User: The target is a heavy-metal-associated domain-containing protein from Bacteriovoracaceae.

Target sequence: MNKMVLVLSLIFSQSIFAAGKIDITVKGMVCSFCSQGITKKFKEEGVKDVKVDLTNHLVSLELADNQKLDNARIETILKDSGYGVEKIEIK

Starting antibody Fv, numbered sequentially along each chain: VH: QVQLQESGPGLVKPSETLSLTCTVSGYSISSGEIWGWIRQPPGKGLEWIGSILNEDVTFYNPSLKTRVTISVDTSKNQFSLKLSSVTAADTAVYYCARYGLGSEGDPDDHGNAFDIWGQGTMVTVSS VL: QSALTQPPSASGSPGQSVTISCTGTSSDIGGNNFVSWYQQHPGKAPKLMIYEVSKRASGVPDRFSGSKSGNTASLTVSGLQAEDEADYYCSSIDSSDVYVFGGGTKLTVL

The two are predicted to dock like this:
């Protein structure tokens, strides 16, 4: 009698799953000349690819295989480049 | 220490092409910074001409864009300016400069500004 | 005709403070944090003093400070010294990838 099945605790393990792509909505990114620092700093961090969408204020990262890049590090990189972070979305 | 040095003819005839070279020493031109040309007519202010990241990525002042070419030669650690069809209005001191993008761990790489300048070279356009 | 408006001159006595304004638009000063200030002594190349609105370049004394509010950036030089007598240029990048300078301010130390 009385063992409830605990299903939901295993779902939290999926959030550790390394996403290959991260989307960042950036504040203050209005020109391609001034966004070059973002590209440089994320390349120095070892990401595979960086795409900048000035219209949507969006930086899209493609992580390298087995690369981990947490939100605190992303915020530090952008803050040190003179930008704010509005949102980080792991894909 | 990083140093930038402009070189080229100090006198150019009207309608000809102004051609300058900036030699970078103490730093690799292909390290991912942006390299720029700025000019200053005698007694006047600074005017940005254009900048180059690499052979595929250049930025030009729209007022000069039809007459300006900036290029890089990584084998010589140099970048260059060509300004065609010059007039007396192009008489100025011409500076080359590094536009720093800010590298983490390098406090001398000042982000998002022209942080290292050459001494400048005077170019006179005279008929 | 510079894209950024500075007063053509400013002055102060030794030991005083002076503030130089730089007014642009929401497309440049108001649109990003890439405001810089350059000092130029006669016959010399410009020298970076302030970058990213308020950060001092290496070797620049802390009596130089920068700020912005809305579309106006400001350079404040406190504790004025004779060697501060120079031309000062602000700069920004606009939303069209154009690097723009102010018209310059001649600072005189009385």
């Amino acid at each position: 009698m009385n063992k409830m099945v605990l299903v939901l605790s295993l779902i939290f393990s999926q959030s550790i799953f390394a996403a290959g792509k991260i989307d960042i909505t950036v504040k203050g990114m209005v020109c391609s000349f001034c966004s070059q620092g973002i590209t440089k700093k994320f390349k120095e961090e070892g990401v595979k690819d960086v795409k900048v969408d000035l219209t949507n204020h969006l930086v899209s990262l493609e992580l390298a295989d087995n690369q981990k890049l947490d939100n605190a590090r992303i915020e530090t990189i952008l803050k040190d480049s003179g930008y704010g972070v509005e949102k980080i979305e792991i894909k | 220490q990083v140093q930038l040095q402009e070189s080229g003819p100090g006198l150019v005839k009207p309608s000809e092409t102004l051609s300058l070279t900036c030699t970078v020493s103490g730093y690799s031109i292909s390290s991912g910074e942006i390299w720029g040309w700025i000019r200053q007519p005698p007694g006047k202010g600074l005017e940005w001409i254009g900048s180059i990241l690499n052979e595929d990525v250049t930025f030009y002042n729209p007022s000069l864009k039809t007459r300006v070419t900036i290029s890089v030669d990584t084998s010589k650690n140099q970048f260059s300016l060509k300004l065609s069809s010059v007039t007396a209005a192009d008489t100025a001191v011409y500076y080359c400069a590094r536009y720093g993008l800010g590298s983490e761990g390098d406090p001398d790489d000042h982000g998002n500004a022209f942080d290292i300048w050459g001494q400048g070279t005077m170019v006179t356009v005279s008929s | 005709q510079s894209a950024l408006t500075q007063p053509p001159s400013a002055s102060g006595s030794p030991g005083q403070s002076v503030t130089i304004s730089c007014t642009g638009t929401s497309s440049d000063i108001g649109g990003n944090n890439f405001v810089s200030w350059y000092q130029q002594h006669p016959g010399k190349a410009p020298k970076l003093m302030i970058y990213e609105v308020s950060k001092r370049a290496s070797g620049v004394p802390d009596r130089f400070s920068g700020s912005k509010s809305g579309n106006t950036a400001s350079l404040t030089v406190s504790g004025l010294q004779a060697e501060d007598e120079a031309d000062y240029y602000c700069s920004s990048i606009d939303s069209s990838d154009v690097y723009v300078f102010g018209g310059g301010t001649k600072l005189t130390v009385l």

Expert: All structures and effects here come from computation, with no experimental measurement behind them.

User: What does the first step, VH Y99F with VL D97L, do?

Expert: Computed binding goes down sharply, and the starting design remains the reference. VH Tyr99 packs against target Phe33, while VL Asp97 hydrogen-bonds to the Ser32 side chain and the backbone of Ser32 and Phe33. Leucine cannot make such bonds, a plausible cause, though the variant has no reliable pose to check.

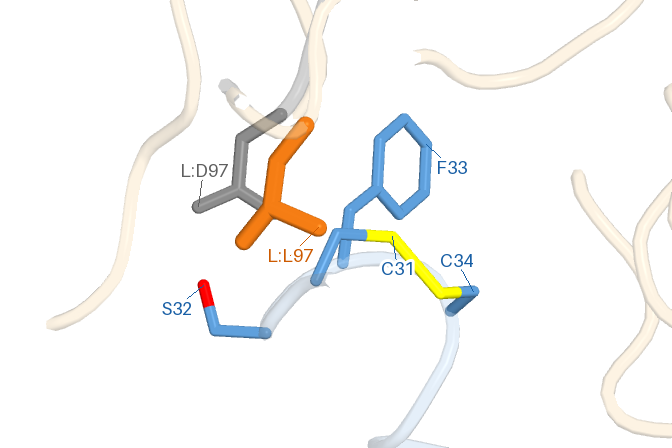
VL D97L overlaid on the reference pose near target Ser32 and Phe33, with the old side chain gray, the new one orange and target residues blue. The close-ups each come from a single predicted structure, whose polar contacts are dashed; the text goes by what most predictions agree on, which may be fewer bonds.

User: What about VH E104S and G105Y, in CDR-H3?

Expert: The pair ranks better and becomes the reference. VH Glu104 gives up a salt bridge with target Arg73, and serine's backbone bonds to target Glu44 instead. Where glycine had no steady contact, VH Tyr105 lies against target Glu44 and Glu45 and hydrogen-bonds to Glu45 and Arg73. Removing a charge near those glutamates and adding a polar ring may both contribute.

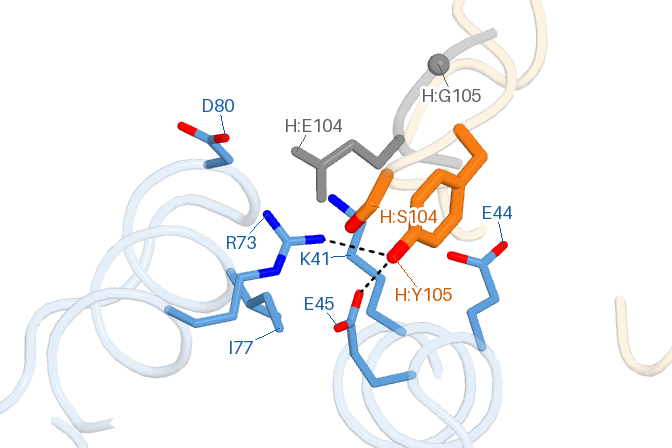
VH E104S and G105Y with target Glu44, Glu45 and Arg73.

User: And VH F59Y with VH Y99F?

Expert: These are predicted to boost binding, so both carry forward. VH Tyr59 keeps the packing on target Phe33, and its hydroxyl likely explains new hydrogen bonds to target Ser32 and Gln36. VH Phe99 still meets Phe33, which points to VL D97L as the problem in the first step.

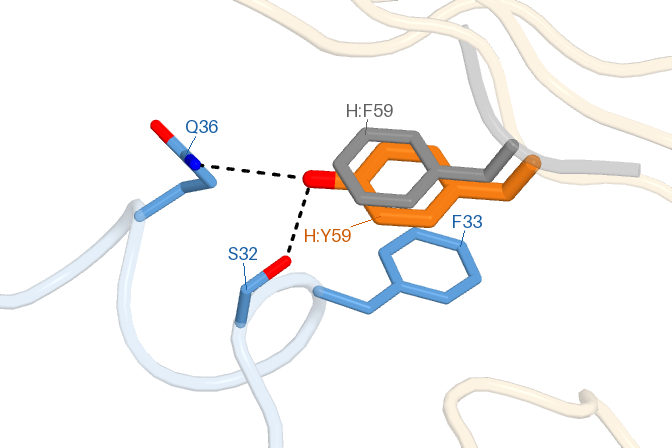
VH F59Y with target Ser32, Phe33 and Gln36.

User: How do VH D108E and VL E52G fare?

Expert: Computed binding is about level, and neither is kept. VH position 108 has no steady contact with either side chain, and glycine removes only VL Glu52's faint touch on target Asp80 and Ser81.

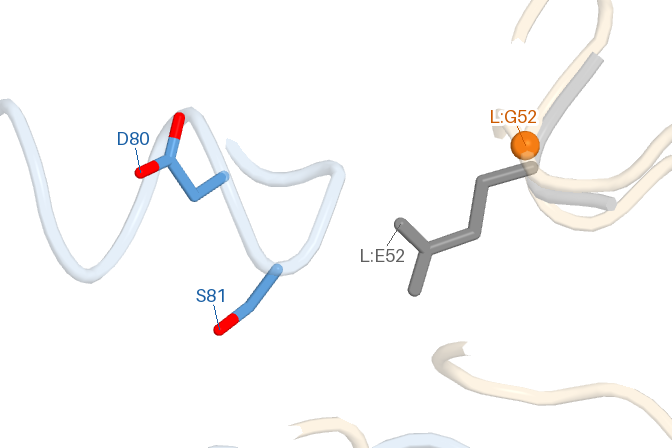
VL E52G beside target Asp80 and Ser81.

User: Next, VH F99W with VL N33F?

Expert: This variant scores below the reference. Tryptophan still packs on target Phe33. VL Phe33 stays against target Gly82 but loses asparagine's hydrogen bond to that backbone. Either the lost bond or the added bulk could be responsible.

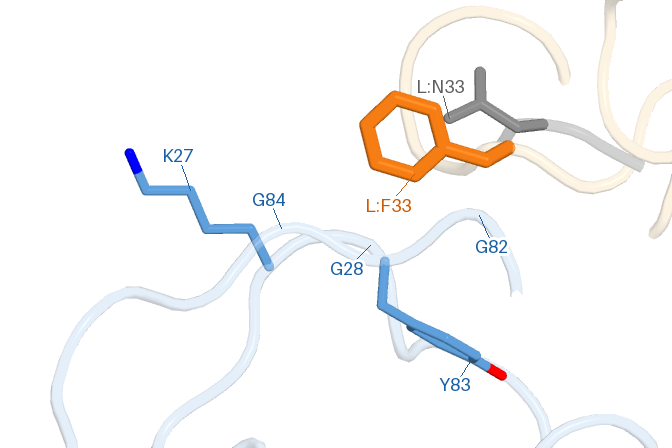
VL N33F near target Gly82 and Tyr83.

User: What happens with VL G31T and D97I?

Expert: They are expected to hurt. Threonine only grazes target Gly28 and Val30. Isoleucine loses all of VL Asp97's contacts with target Cys31, Ser32 and Phe33. This is where a target helix begins, and exposed backbone NH groups at such sites generally suit a carboxylate.

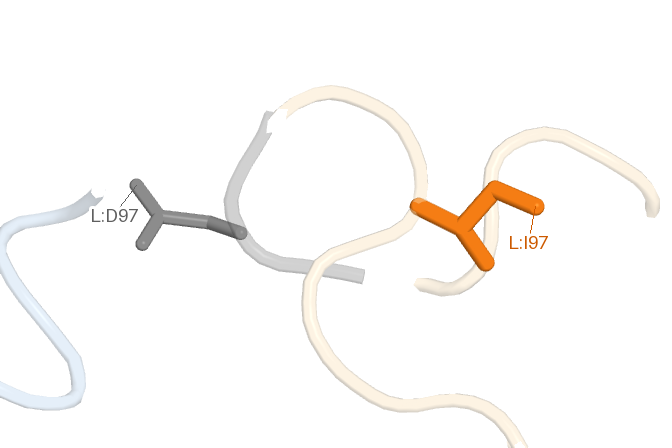
VL D97I, with the old binder overlaid on the new pose and no target residue close enough to draw.

User: And VH L101T with VH N112W?

Expert: The design ranks far worse, with no dependable pose. VH Leu101 normally covers target Gln36, Gly37 and Lys40, while VH Asn112 just brushes target Cys34 and Ser81. Threonine may cover too little, or tryptophan may crowd the site.

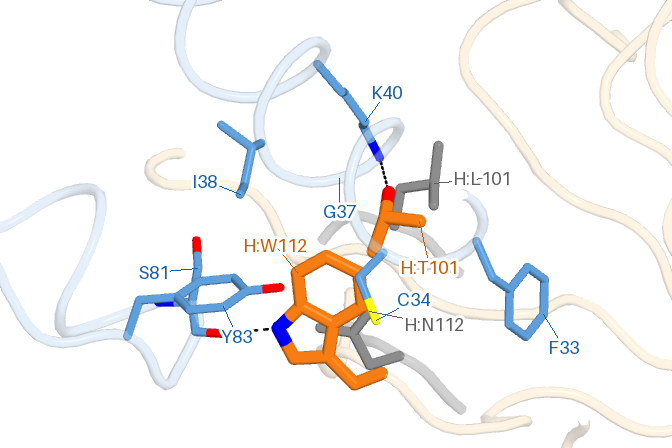
VH L101T and N112W near target Cys34, Gly37, Lys40 and Ser81.

User: What about VH L101I with VH Y105D?

Expert: Computed binding goes down steeply. Isoleucine keeps leucine's packing partners, although neighboring VH Gly102 loses its backbone bond to target Lys40. Aspartate loses all of VH Tyr105's contacts, and its charge probably suits target Glu44 and Glu45 poorly.

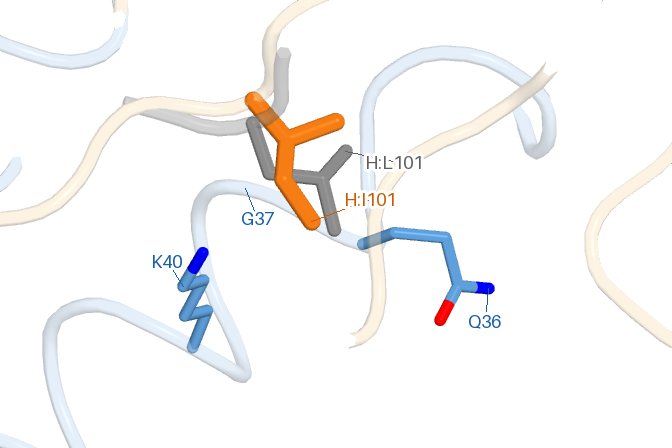
VH L101I against target Gln36, Gly37 and Lys40.

User: How does VH E33Y with VH L101P compare?

Expert: It scores below the reference. VH Glu33's salt bridge with target Lys40 gives way to a glancing tyrosine contact. Proline still packs on target Gln36 and Lys40 but misses Gly37. Both losses could matter.

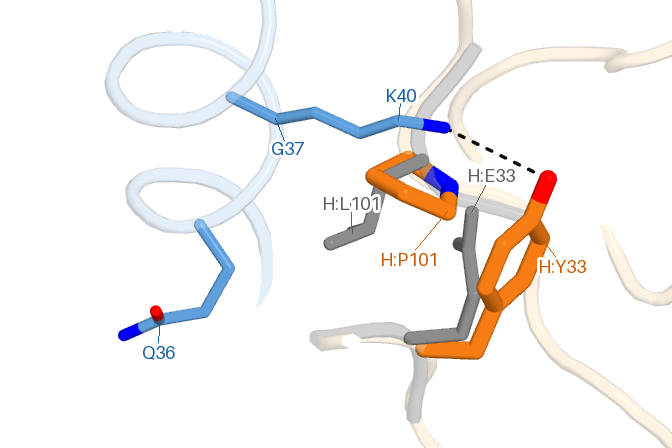
VH E33Y and L101P with target Gln36, Gly37 and Lys40.

User: And VH I34K with VH Y105F?

Expert: Together they are predicted to diminish binding greatly, and the pose shifts. Lysine abandons VH Ile34's packing on target Phe33 and Gln36. VH Phe105, lacking the hydroxyl, ends up against target Asn71, Ala72 and Glu75. A charge in a greasy spot or the lost tyrosine bonds could drive the move.

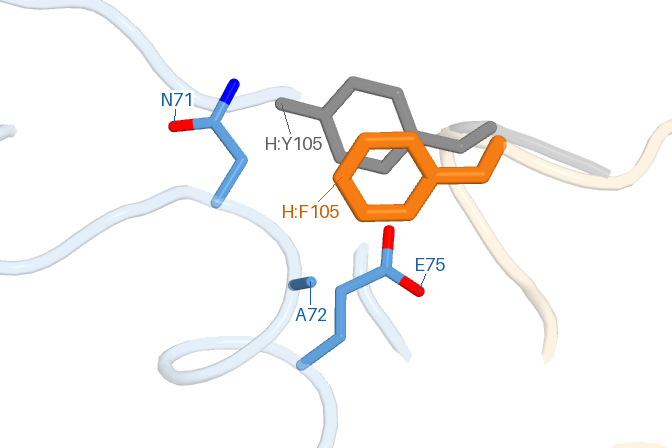
VH Y105F near target Asn71, Ala72 and Glu75, with the old binder overlaid on the new pose.

User: What do VL D94Q and D97L do?

Expert: The pair ranks worse, and neither new residue holds a steady contact. VL Asp94 hardly reached target Cys31, so losing VL Asp97's bonds to target Ser32 and Phe33 is the likelier cause.

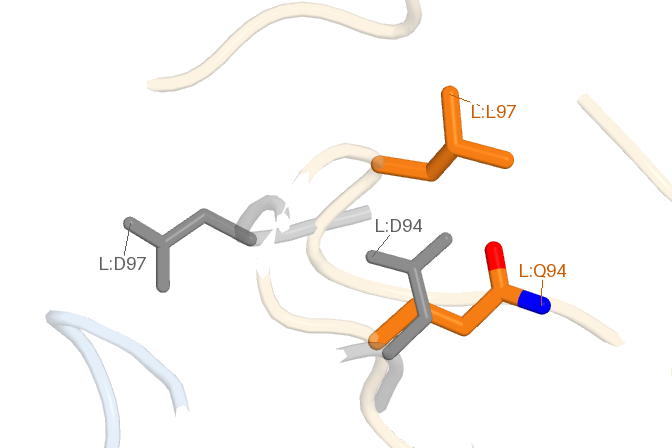
VL D94Q and D97L, with the old binder overlaid on the new pose and no target residue within drawing range.

User: And VH F99I with VL D97L?

Expert: This scores far below the reference and yields no trustworthy pose. Besides removing the aspartate's hydrogen bonds, it takes away VH Phe99's ring beside target Phe33, which may compound the loss.

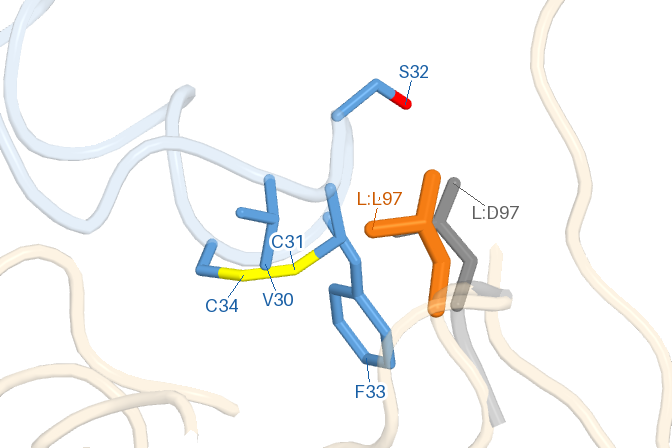
VL D97L overlaid on the reference pose near target Cys31, Ser32 and Phe33.

User: What about VH Y59F with VH Y105D?

Expert: They are expected to hurt badly. VH Phe59 keeps its packing but cannot hydrogen-bond to target Ser32 and Gln36. VH Asp105 again finds no steady partner where tyrosine engaged target Glu44, Glu45 and Arg73.

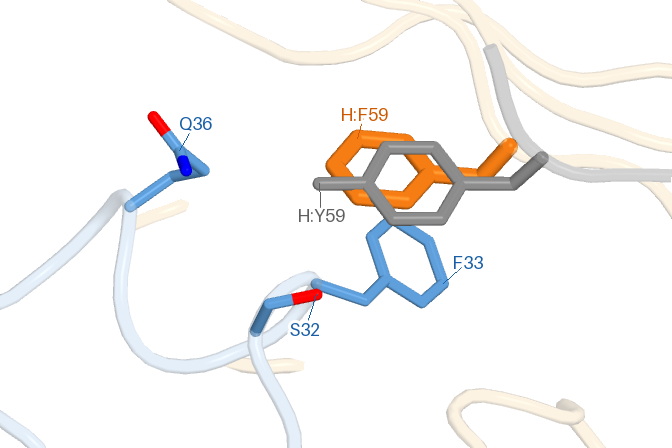
VH Y59F with target Ser32, Phe33 and Gln36.

User: How about VH L101R with VL D94E?

Expert: Computed binding goes down a long way, and the pose is unresolved. Arginine would put a long, positive side chain where leucine packs on target Lys40. That seems more disruptive than lengthening the peripheral VL Asp94.

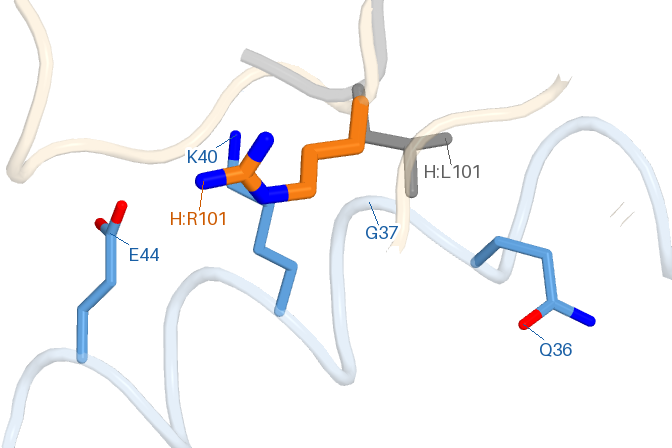
VH L101R overlaid on the reference pose near target Gln36, Gly37 and Lys40.

User: And VH D109W with VL E52G?

Expert: This scores above the reference and replaces it. VH Asp109's salt bridge with target Lys40 disappears, and neither new residue touches the target steadily. Elsewhere, VH Ser104 gains packing on target Lys41 and a hydrogen bond to Glu44, VH Leu53 meets target Gln36, and VH Tyr105 loses its bond to target Arg73. The loop may settle differently, but the contacts do not clearly explain the gain.

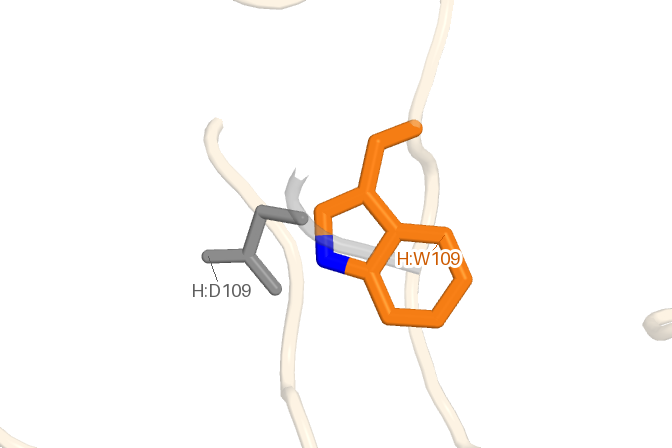
VH D109W, with the old binder overlaid on the new pose and no target residue near enough to show.

User: What about VH I34T with VL D97E?

Expert: The variant ranks much worse and cannot be placed reliably. Threonine offers less nonpolar surface than isoleucine to target Phe33. Glutamate keeps the charge but may overshoot the bonds aspartate makes to target Ser32 and Phe33.

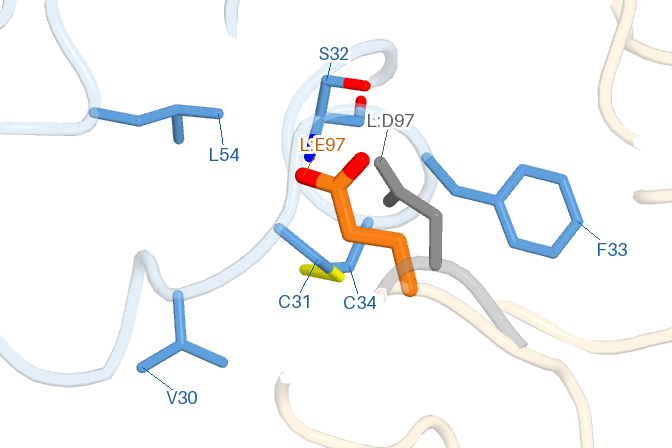
VL D97E overlaid on the reference pose near target Cys31, Ser32 and Phe33.

User: And VH L101H with VH G102V?

Expert: They are predicted to diminish binding severely, with no credible pose. In the reference, VH Leu101 packs on the target helix, and the backbones of Leu101 and Gly102 bond to target Lys41 and Lys40, respectively. A polar ring or a branched neighbor could spoil that close fit.

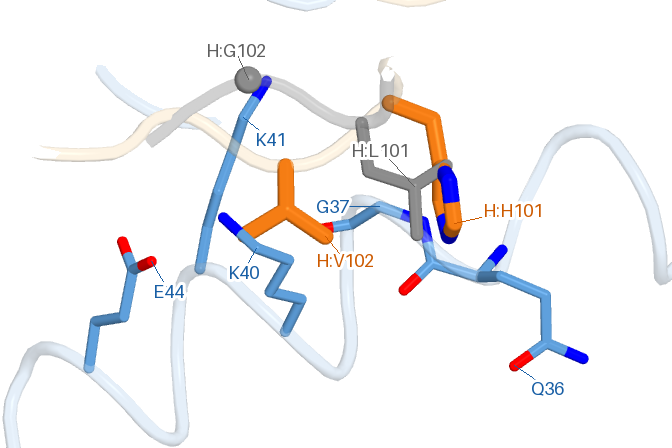
VH L101H and G102V overlaid on the reference pose near target Gly37, Lys40 and Lys41.

User: Which design is best overall?

Expert: The one carrying VH F59Y, Y99F, E104S, G105Y and D109W with VL E52G. It ranks far better than the start, with a confidently predicted interface.

Its sequence is: VH: QVQLQESGPGLVKPSETLSLTCTVSGYSISSGEIWGWIRQPPGKGLEWIGSILNEDVTYYNPSLKTRVTISVDTSKNQFSLKLSSVTAADTAVYYCARFGLGSSYDPDWHGNAFDIWGQGTMVTVSS VL: QSALTQPPSASGSPGQSVTISCTGTSSDIGGNNFVSWYQQHPGKAPKLMIYGVSKRASGVPDRFSGSKSGNTASLTVSGLQAEDEADYYCSSIDSSDVYVFGGGTKLTVL

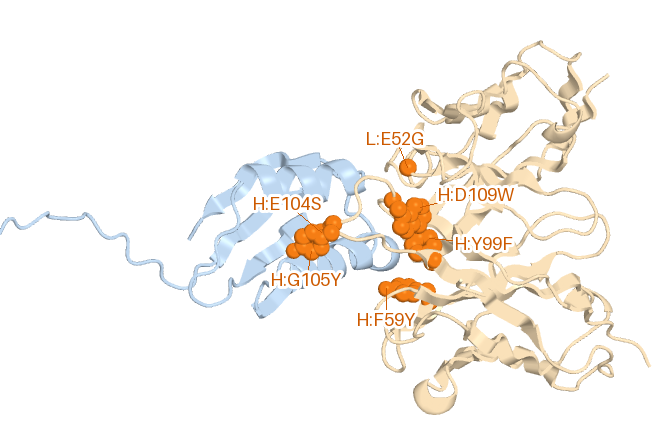
The final complex, with the target pale blue, the binder pale orange and substituted side chains as orange spheres.

User: What does this target want from a binder?

Expert: The predictions favor nonpolar and aromatic packing around target Phe33, from VH Ile34, Tyr59 and Phe99 and VL Ile93. They favor short, acidic VL Asp97 and the VH Tyr59 hydroxyl at target Ser32, and VL Asn33 at the backbone of target Gly82. Along the helix, they favor VH Leu101 and Gly102 fitting closely, with VH Glu33 pairing with target Lys40. Near target Glu44 and Glu45, they prefer neutral hydrogen-bonding side chains, VH Ser104 and Tyr105.

Substitutions came in pairs, so individual effects remain inferences. Still, the predictions argue against replacing VL Asp97 or VH Leu101, even conservatively, putting a charge at VH 34, or placing an acid at VH 105.